# What a minibinder needs to grip 2-pyrone-4,6-dicarboxylic acid hydrolase

The patch covered here lies at the start of the target, bacterial 2-pyrone-4,6-dicarboxylic acid hydrolase. Its first residues form an extended, partly greasy stretch that a binder strand can pair with. Beside it are helices carrying leucines and a few charged residues, a second strand with an exposed edge, and loops containing tryptophan, histidine and proline. The binder is a 63-residue minibinder that lays two short strands and two helices over this patch.

All the structures and binding effects described here come from a prediction model; none was measured in a laboratory.

Target sequence: MVDALPREPLMELAERIAPLGWHIVIYFEAPELPELYDFFAALPTPVVVDHMGRPDISKPVDGPEFELFIRLMRENENFWSKVTCPERLSRQGPPHYDDVAPFARRVVEEFPNRVLWGTDWPHPNLKSHMPDDAWLVDFIPKIATTPQLQHKLLVDNPMRLYWPEEHKGEAQ

Starting binder sequence: MLLKFSRVYIFPKNPSDEPKLYDILKDVLMKWYEENDDDKVSEKEIEEMVEEFIKQIIKFERQ

In silico complex, binder last:
Amino acid sequence: MVDALPREPLMELAERIAPLGWHIVIYFEAPELPELYDFFAALPTPVVVDHMGRPDISKPVDGPEFELFIRLMRENENFWSKVTCPERLSRQGPPHYDDVAPFARRVVEEFPNRVLWGTDWPHPNLKSHMPDDAWLVDFIPKIATTPQLQHKLLVDNPMRLYWPEEHKGEAQ
Amino acid sequence: MLLKFSRVYIFPKNPSDEPKLYDILKDVLMKWYEENDDDKVSEKEIEEMVEEFIKQIIKFERQ
């Protein structure tokens, strides 16, 4: 059974699908990013990074590991990040996820127009993307600290990425 | 160098575009292995790679 591709054909695939308006989601563990950085940064489609590049939450939010992910986002305007439901990263757990929140807040504040809420994107119904009330009360205000940031995270950003034709009037 | 299927998901603009993804990926892999391999990867093996990659996308969408 085959479970891997050569990178070069994947780059060619990305070049062929970019004019079609398709996007790519990437998943990696944070220690893998130094080796994969140049390959990912060269992708010509919109790129969505799952789980903020899976930082080790025991390390500083301003430490070199997360700074490399922040640099990837900062230098590449086609990159977006999910700030997903934090149970996959958290050691402290619900309802507040205080160990994950600083990482997610940094991404939301530095890249307010390129962050997304939700775990099961790629063909979302917009209504199915909305967080339930517990997330809206307990976690999302910690990471998107103004109504404007919350509206971007939950509405504007997913509409722009997933339904760009419905948003072309707003981009004017 | 190889990249595991679990590291990359390709999302067509519309779900109905999945057959187009199959054709594009097969064409790209057929061309690459013909140009860069010593003939150890068959067309059947390439089709298997493409089918497994597509299954990853379908599995993700059904969560």

In the starting model, the binder's Leu3 and Phe5 pair through their backbones with the target's Leu5 and Asp3. The binder's Tyr9 and Phe11 do the same with the target's Val25 and His23. Helix 1 of the binder rests on the target's Leu13, Trp22 and Pro9, and helix 2 sits over the target's first residues. Each trial below is compared with the template, meaning the best design so far.

## The Arg7 loop, the tail and the first strands

**Trial 1** combines two substitutions, Arg7 to Val and Asp17 to Pro. Relative to the template, the pair makes the binder a poorer binder of the target, by prediction. In the template, the binder's Arg7 sits in the loop between the strands, bonds with the target's Tyr27 through the backbone, packs on Tyr27 and Phe28, and forms a salt bridge with the target's Glu32. Val7 packs on the target's Ile17 and Trp22 instead, and the whole pose shifts. Pro17, on helix 1, still packs on Trp22, as Asp17 did. Valine has no charge to offer Glu32, which probably hurts, but two changes came together here. The template stays as it was.

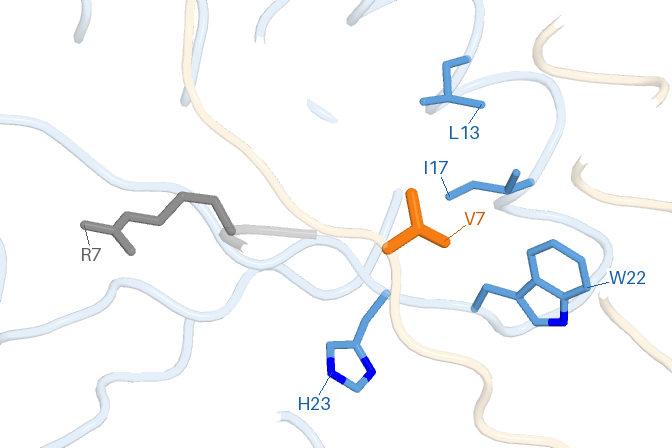
Arg7 to Val, with the old binder laid onto the new pose: old side chain gray, new one orange, and the target's Leu13, Ile17, Trp22 and His23 blue. Dashes in these pictures mark polar contacts in a single prediction; the discussion ignores those that don't recur across predictions.

**Trial 2** makes one substitution, Glu61 to Ala, in the loop after helix 2. Binding to the target under this change is impaired, according to the model. Glu61 packs on the target's Pro122, while Ala61 only grazes Trp121 and His123. Alanine is much smaller, so it likely leaves this edge less well covered. Further away, the binder's Lys31 gains a salt bridge with the target's Glu12, but Leu21 loses its packing on Leu13. The template is kept.

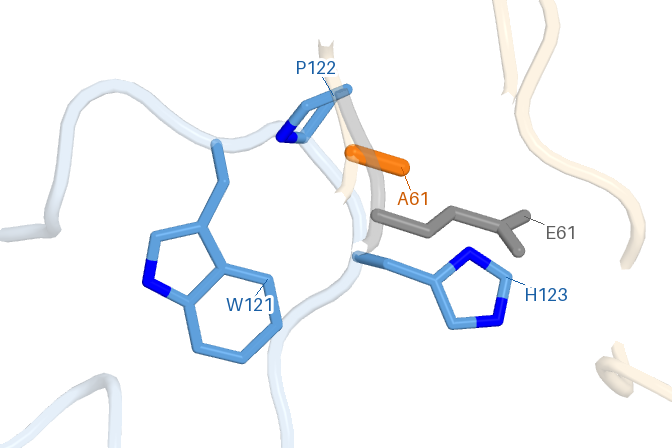
Glu61 to Ala, with the target's Trp121, Pro122 and His123.

**Trial 3** pairs Lys4 to Glu with Val8 to Ala. Here's the takeaway for the pair: binding is predicted to deteriorate. Lys4, on strand 1, lies lightly against the target's Asp3 and Ala4, and Glu4 has no lasting contact. A negative side chain near Asp3 would be expected to be repelled, though the trial can't separate that from the change at position 8. There, Val8 lightly touches the target's Ile24 and Val25, while Ala8 packs on Leu10. The backbone pairing between the binder's Leu3 and the target's Leu5 also disappears. Neither substitution is carried forward.

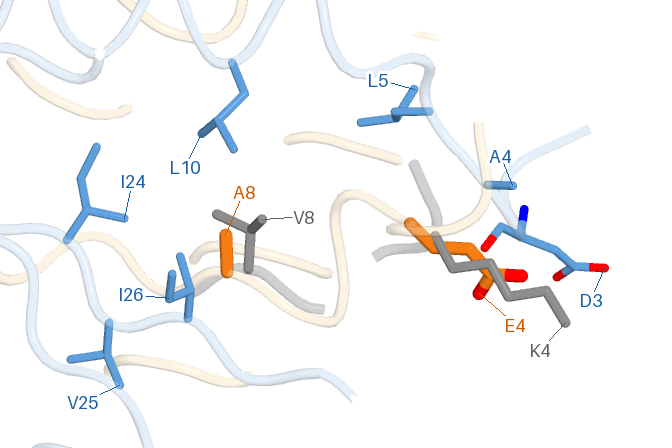
Lys4 to Glu and Val8 to Ala, with the target's Asp3, Ala4, Leu5, Leu10, Ile24, Val25 and Ile26.

## Helix 1 and the Arg7 loop

**Trial 4** combines Lys20 to Leu and Trp32 to Tyr, both on helix 1. Relative to the template, they make the binder an equivalent binder of the target, as modelled. Lys20 packs on the target's Leu20 and Trp22; Leu20 of the binder keeps only Trp22. Trp32 lies on the target's Pro6, Glu8 and Pro9, and Tyr32 keeps all three, plausibly because it is also a flat aromatic. Elsewhere, Lys31 gains its salt bridge with Glu12 and Val28 loses its packing on the target's Arg16. With no gain predicted, the template doesn't change.

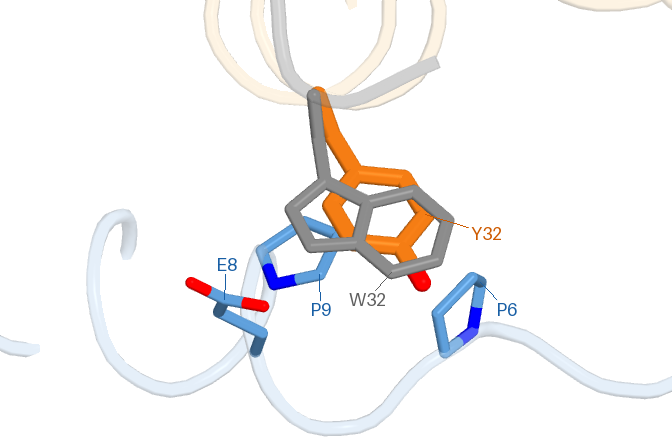
Trp32 to Tyr, with the target's Pro6, Glu8 and Pro9.

**Trial 5** brings together Leu21 to Lys and Glu48 to Asp. Binding to the target under this pair is predicted to be impaired. Leu21, on helix 1, packs on the target's Leu13 and Trp22, whereas Lys21 keeps Trp22 and loses Leu13. A charged side chain is likely a poorer partner for a leucine than another leucine is. Position 48, on helix 2, has no lasting target contact before or after. At the far end, the binder's Met1 moves off the target's Arg7 and onto Leu36. The template stands.

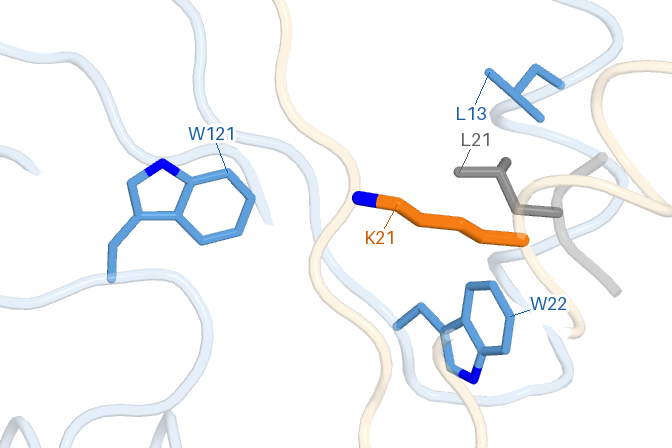
Leu21 to Lys, with the target's Leu13, Trp22 and Trp121.

**Trial 6** makes Arg7 to Phe together with Lys13 to Arg. Here's the takeaway: binding deteriorates in the prediction. Phe7 gives up the backbone bond and packing with the target's Tyr27 and the salt bridge with Glu32, and merely brushes Val25. Lys13, in the loop before helix 1, has a salt bridge with the target's Glu165 that Arg13 doesn't reproduce, although its charge is the same. Phenylalanine is bulky but uncharged, so it can't replace Arg7's link to Glu32, which may be part of the loss. Both substitutions are dropped.

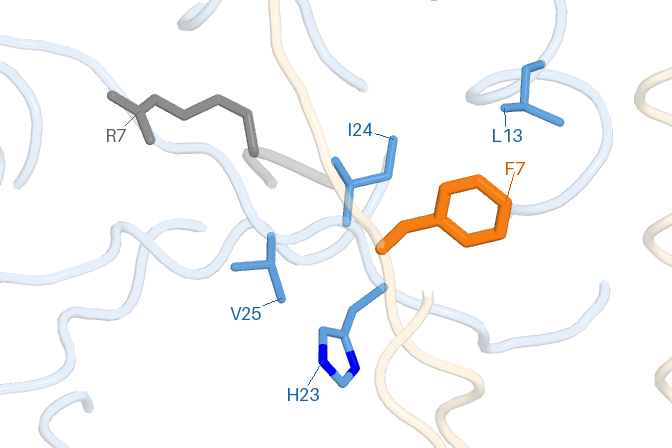
Arg7 to Phe, with the old binder laid onto the new pose and the target's Leu13, His23, Ile24 and Val25.

**Trial 7** tests Arg7 to Val by itself. Relative to the template, it makes the binder a poorer binder of the target, again by prediction. Val7 makes no lasting contact, the pose shifts, and the binder's Met1 loses both its backbone pairing and its packing with the target's Arg7. This is the useful control for trial 1: the valine alone is enough to weaken modelled binding, with Asp17 untouched. The simplest inference is again the missing positive charge opposite Glu32. Arg7 stays in the template.

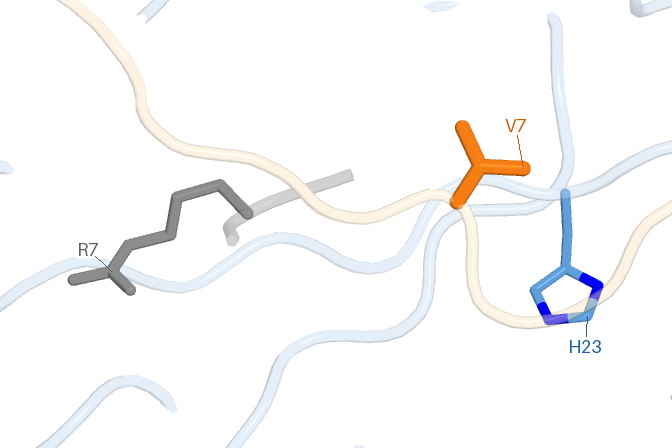
Arg7 to Val on its own, with the old binder laid onto the new pose and the target's His23.

**Trial 8** returns to position 21 with Leu21 to Tyr, alongside Glu48 to Lys. Binding to the target under this pair is badly impaired, the model predicts. Like Lys21 before it, Tyr21 keeps the target's Trp22 and loses Leu13. The binder's Ile24 picks up Trp22, while Met1 lets go of the target's Arg7 and Leu2 of its Leu5. Position 48 is again without target contact. The larger, more polar tyrosine may fit less well beside Leu13, but the contacts don't explain why the drop is so large. The template is unchanged.

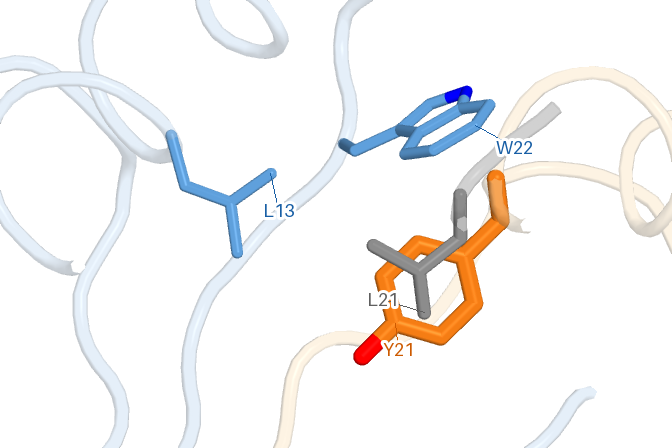
Leu21 to Tyr, with the target's Leu13 and Trp22.

## The strands and the face of helix 1

**Trial 9** combines Phe5 to Leu and Ile10 to Val. Here's the takeaway for the pair: binding is predicted to improve. Leu5 keeps everything Phe5 had, namely packing on the target's Val2, Asp3, Ala4 and Leu5, plus the backbone pairing with Asp3. Val10, on strand 2, keeps the target's Ile17 and Ile24 but loses Leu13, which the binder's Leu25 and Phe53 now cover. Both new side chains are smaller and still greasy, which may let the helices settle closer, though the trial can't say which one matters. Both are carried forward, and this design becomes the template.

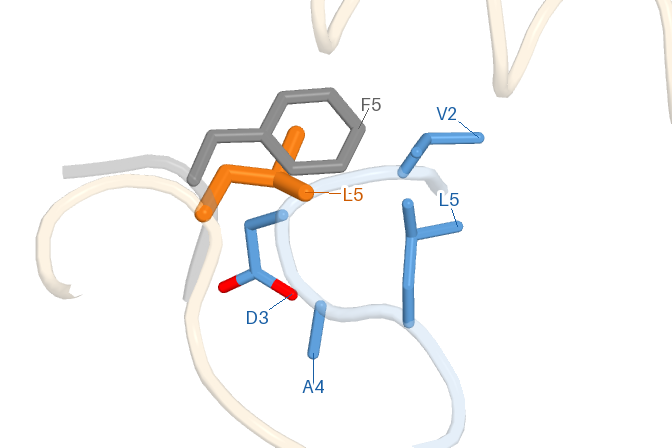
Phe5 to Leu, with the target's Val2, Asp3, Ala4 and Leu5.

**Trial 10** puts Leu3 to Gln and Ser6 to Asn into the new template. Relative to it, the pair makes a much poorer binder of the target, in the model's estimate. Leu3 pairs with the target's Leu5 and packs on Leu10 and Phe39; Gln3 keeps no lasting contact. Asn6 drifts from the neighborhood of the target's Tyr27 to that of Asp3 and Ala4, and the pose shifts. A polar amide is probably a bad match for the greasy Leu10 and Phe39, but Asn6 may contribute too. The template keeps Leu3 and Ser6.

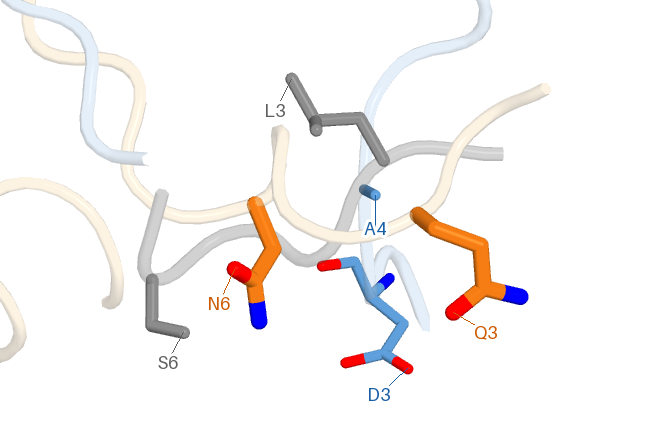
Leu3 to Gln and Ser6 to Asn, with the old binder laid onto the new pose and the target's Asp3 and Ala4.

**Trial 11** changes helix 1 twice, Leu25 to Glu and Tyr33 to Phe. Binding to the target under this pair is severely impaired, as predicted. In the template, Leu25 packs on the target's Leu13 and Tyr33 on its Pro6. The model can't place the altered binder with any confidence, so there are no new contacts to read. Putting a negative charge against Leu13 is the likelier problem, since Tyr to Phe is the milder change, but that remains a guess. Neither is carried forward.

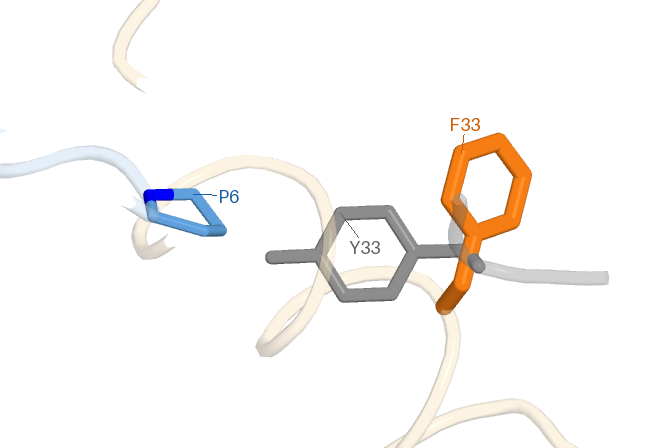
Tyr33 to Phe, with the variant laid onto the earlier design's pose and the target's Pro6.

## Strand 2 and its neighbor on helix 2

**Trial 12** is a single substitution, Tyr9 to Lys, on strand 2. Here's the takeaway: binding improves, according to the prediction. Tyr9's listed contact is a backbone pairing with the target's Val25, and Lys9 keeps exactly that. The side chain appears to do little against the target in either case, so the contacts don't explain the gain. Lys9 joins the template.

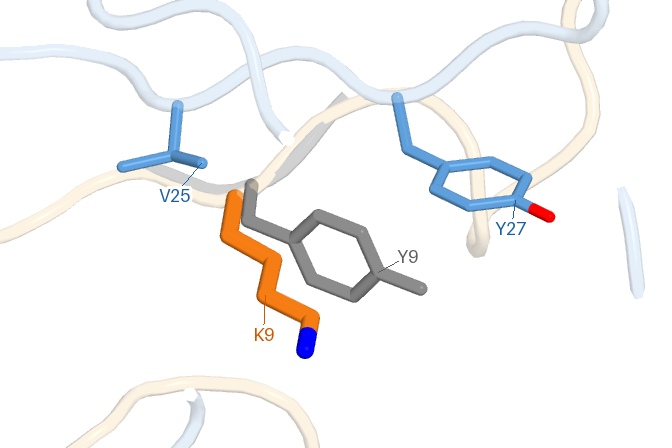
Tyr9 to Lys, with the target's Val25 and Tyr27.

**Trial 13** makes Phe11 to Ile, on strand 2, with Phe53 to Val, on helix 2. Relative to the template, the pair makes the binder a better binder of the target, by prediction. Ile11 keeps the backbone pairing with the target's His23 and the packing on His23 and Val25. Val53 holds on to the target's Leu5 but lets go of Leu10 and Leu13. Nearby, the binder's Glu52 now packs on the target's Met1, and Glu61 on its Tyr162. Smaller greasy side chains seem to suffice at both places, though their effects can't be separated. Both are carried forward.

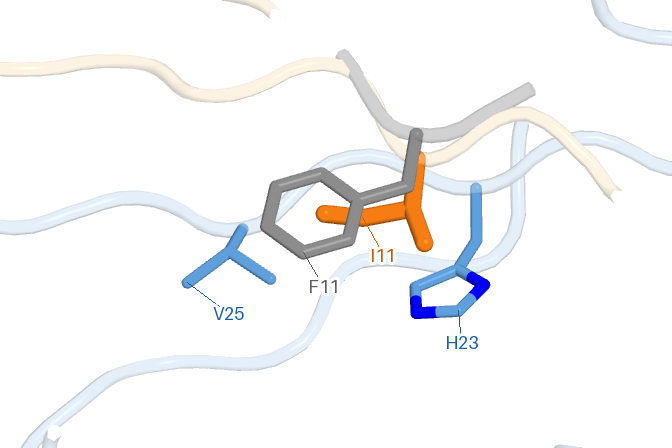
Phe11 to Ile, with the target's His23 and Val25.

**Trial 14** places charges on strand 2, with Val10 to Asp and Ile11 to Arg. Binding to the target under this pair is predicted to be severely impaired. Val10 packs on the target's Trp22, and Ile11 on His23 and Val25. With Asp10 and Arg11, no trustworthy placement of the binder emerges. Charged side chains probably pay a heavy price for being buried against Trp22 and Val25, though the pair doesn't show which does more harm. The template stays.

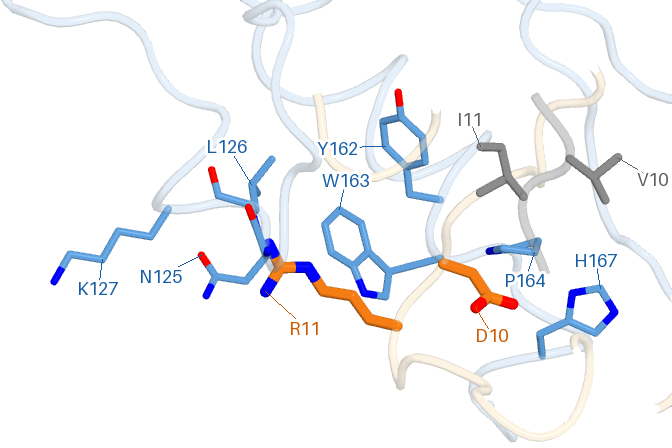
Val10 to Asp and Ile11 to Arg, with the variant laid onto the earlier design's pose and the target's Asn125, Leu126, Lys127, Tyr162, Trp163, Pro164 and His167.

## Strand 1, strand 2 and the outer loops

**Trial 15** tests Leu3 to Tyr. Here's the takeaway: modelled binding holds steady. Tyr3 keeps the pairing with the target's Leu5 and the packing on Leu10 and Phe39. It adds Leu36 and Phe40, and its side chain bonds to the backbone of the target's Tyr27. Against that, the binder's Ile24 loses the target's Leu13, and Lys31 loses its salt bridge with Glu12. The gains and losses may roughly cancel. Leu3 remains in the template.

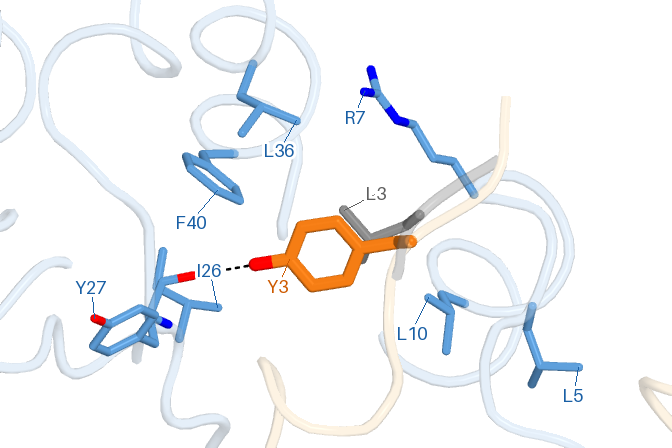
Leu3 to Tyr, with the target's Leu5, Arg7, Leu10, Ile26, Tyr27, Leu36 and Phe40.

**Trial 16** changes Lys9 to Ser. Relative to the template, it makes the binder an equivalent binder of the target, as predicted. Ser9 keeps the backbone pairing with the target's Val25, the only contact listed for Lys9. That fits a position where the backbone does most of the visible work. The template keeps Lys9.

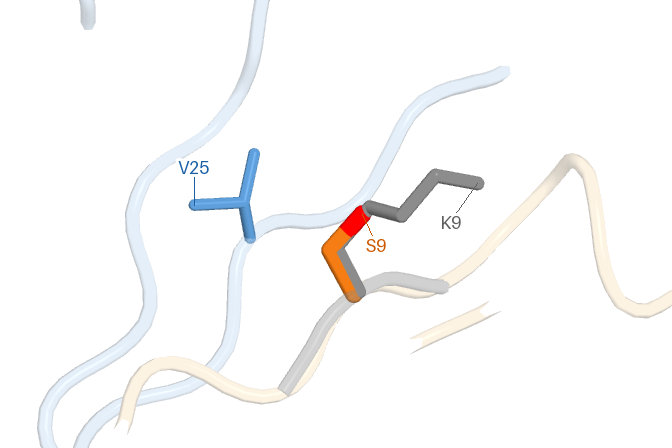
Lys9 to Ser, with the target's Val25.

**Trial 17** combines Lys13 to Thr and Gln63 to Tyr. Binding to the target under this pair is preserved, in the model's view. Both Lys13 and Thr13 lie only lightly against the target's Leu20, Gly21 and Trp22. At the tail, Gln63 packs on the target's Pro122, whereas Tyr63 merely skims Leu126. The binder's Glu61 gains a hydrogen bond to the target's Tyr162, and Arg62 packs on that same tyrosine, which may make up for the lost contact. The template is unchanged.

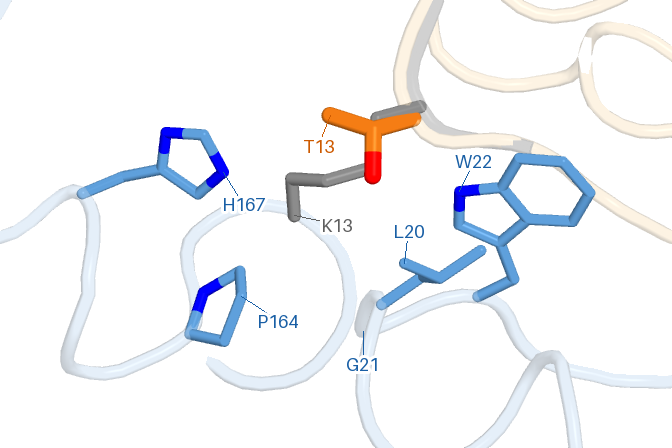
Lys13 to Thr, with the target's Leu20, Gly21, Trp22, Pro164 and His167.

## The complete interface

The best design is therefore the one from trial 13. It carries Phe5 to Leu, Tyr9 to Lys, Ile10 to Val, Phe11 to Ile and Phe53 to Val, and it is predicted to bind far better than the starting binder.

Final binder sequence: MLLKLSRVKVIPKNPSDEPKLYDILKDVLMKWYEENDDDKVSEKEIEEMVEEVIKQIIKFERQ

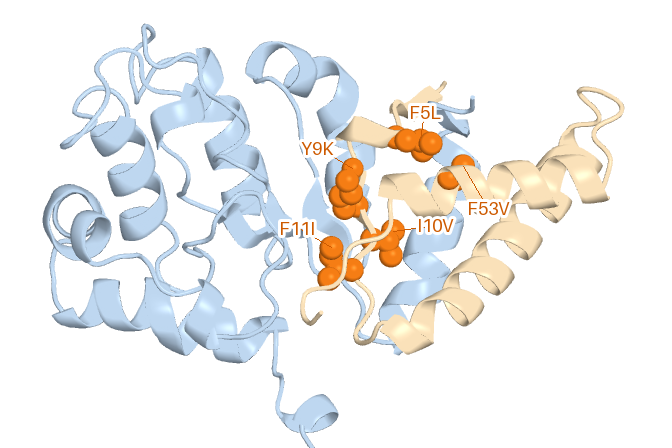
The whole final complex, with the target pale blue, the binder pale orange, and the side chains that differ from the start shown as orange spheres.

## What this target wants from a binder

The predictions favor a positive charge at binder position 7, facing the target's Glu32. Valine alone weakens modelled binding there, and phenylalanine does no better, though it was tried alongside a change at Lys13.

On strand 1, position 3 should stay greasy or aromatic against the target's Leu10 and Phe39. Leucine and tyrosine come out alike, while glutamine, tested with a second change, does much worse. Position 5 accepts leucine in place of phenylalanine.

On strand 2, modest aliphatic side chains look best at positions 10 and 11, facing the target's Trp22, His23 and Val25. Charges at both together are predicted to be very damaging. Position 9 is more forgiving: lysine and serine are equivalent there, and lysine is favored over tyrosine.

On helix 1, leucine at position 21 covers the target's Leu13 and Trp22. Lysine and tyrosine both fare worse, each alongside a change at position 48, which doesn't touch the target. Position 25 probably also wants a greasy residue, though its one test was a double change. Position 32 seems content with either tryptophan or tyrosine over the target's Pro6 and Pro9.

On helix 2 and the tail, valine serves at position 53, and Glu61 is better kept than cut back to alanine. Above all, the predictions advise against placing charged or polar side chains where the binder meets the target's greasy surface, and against trading away Arg7.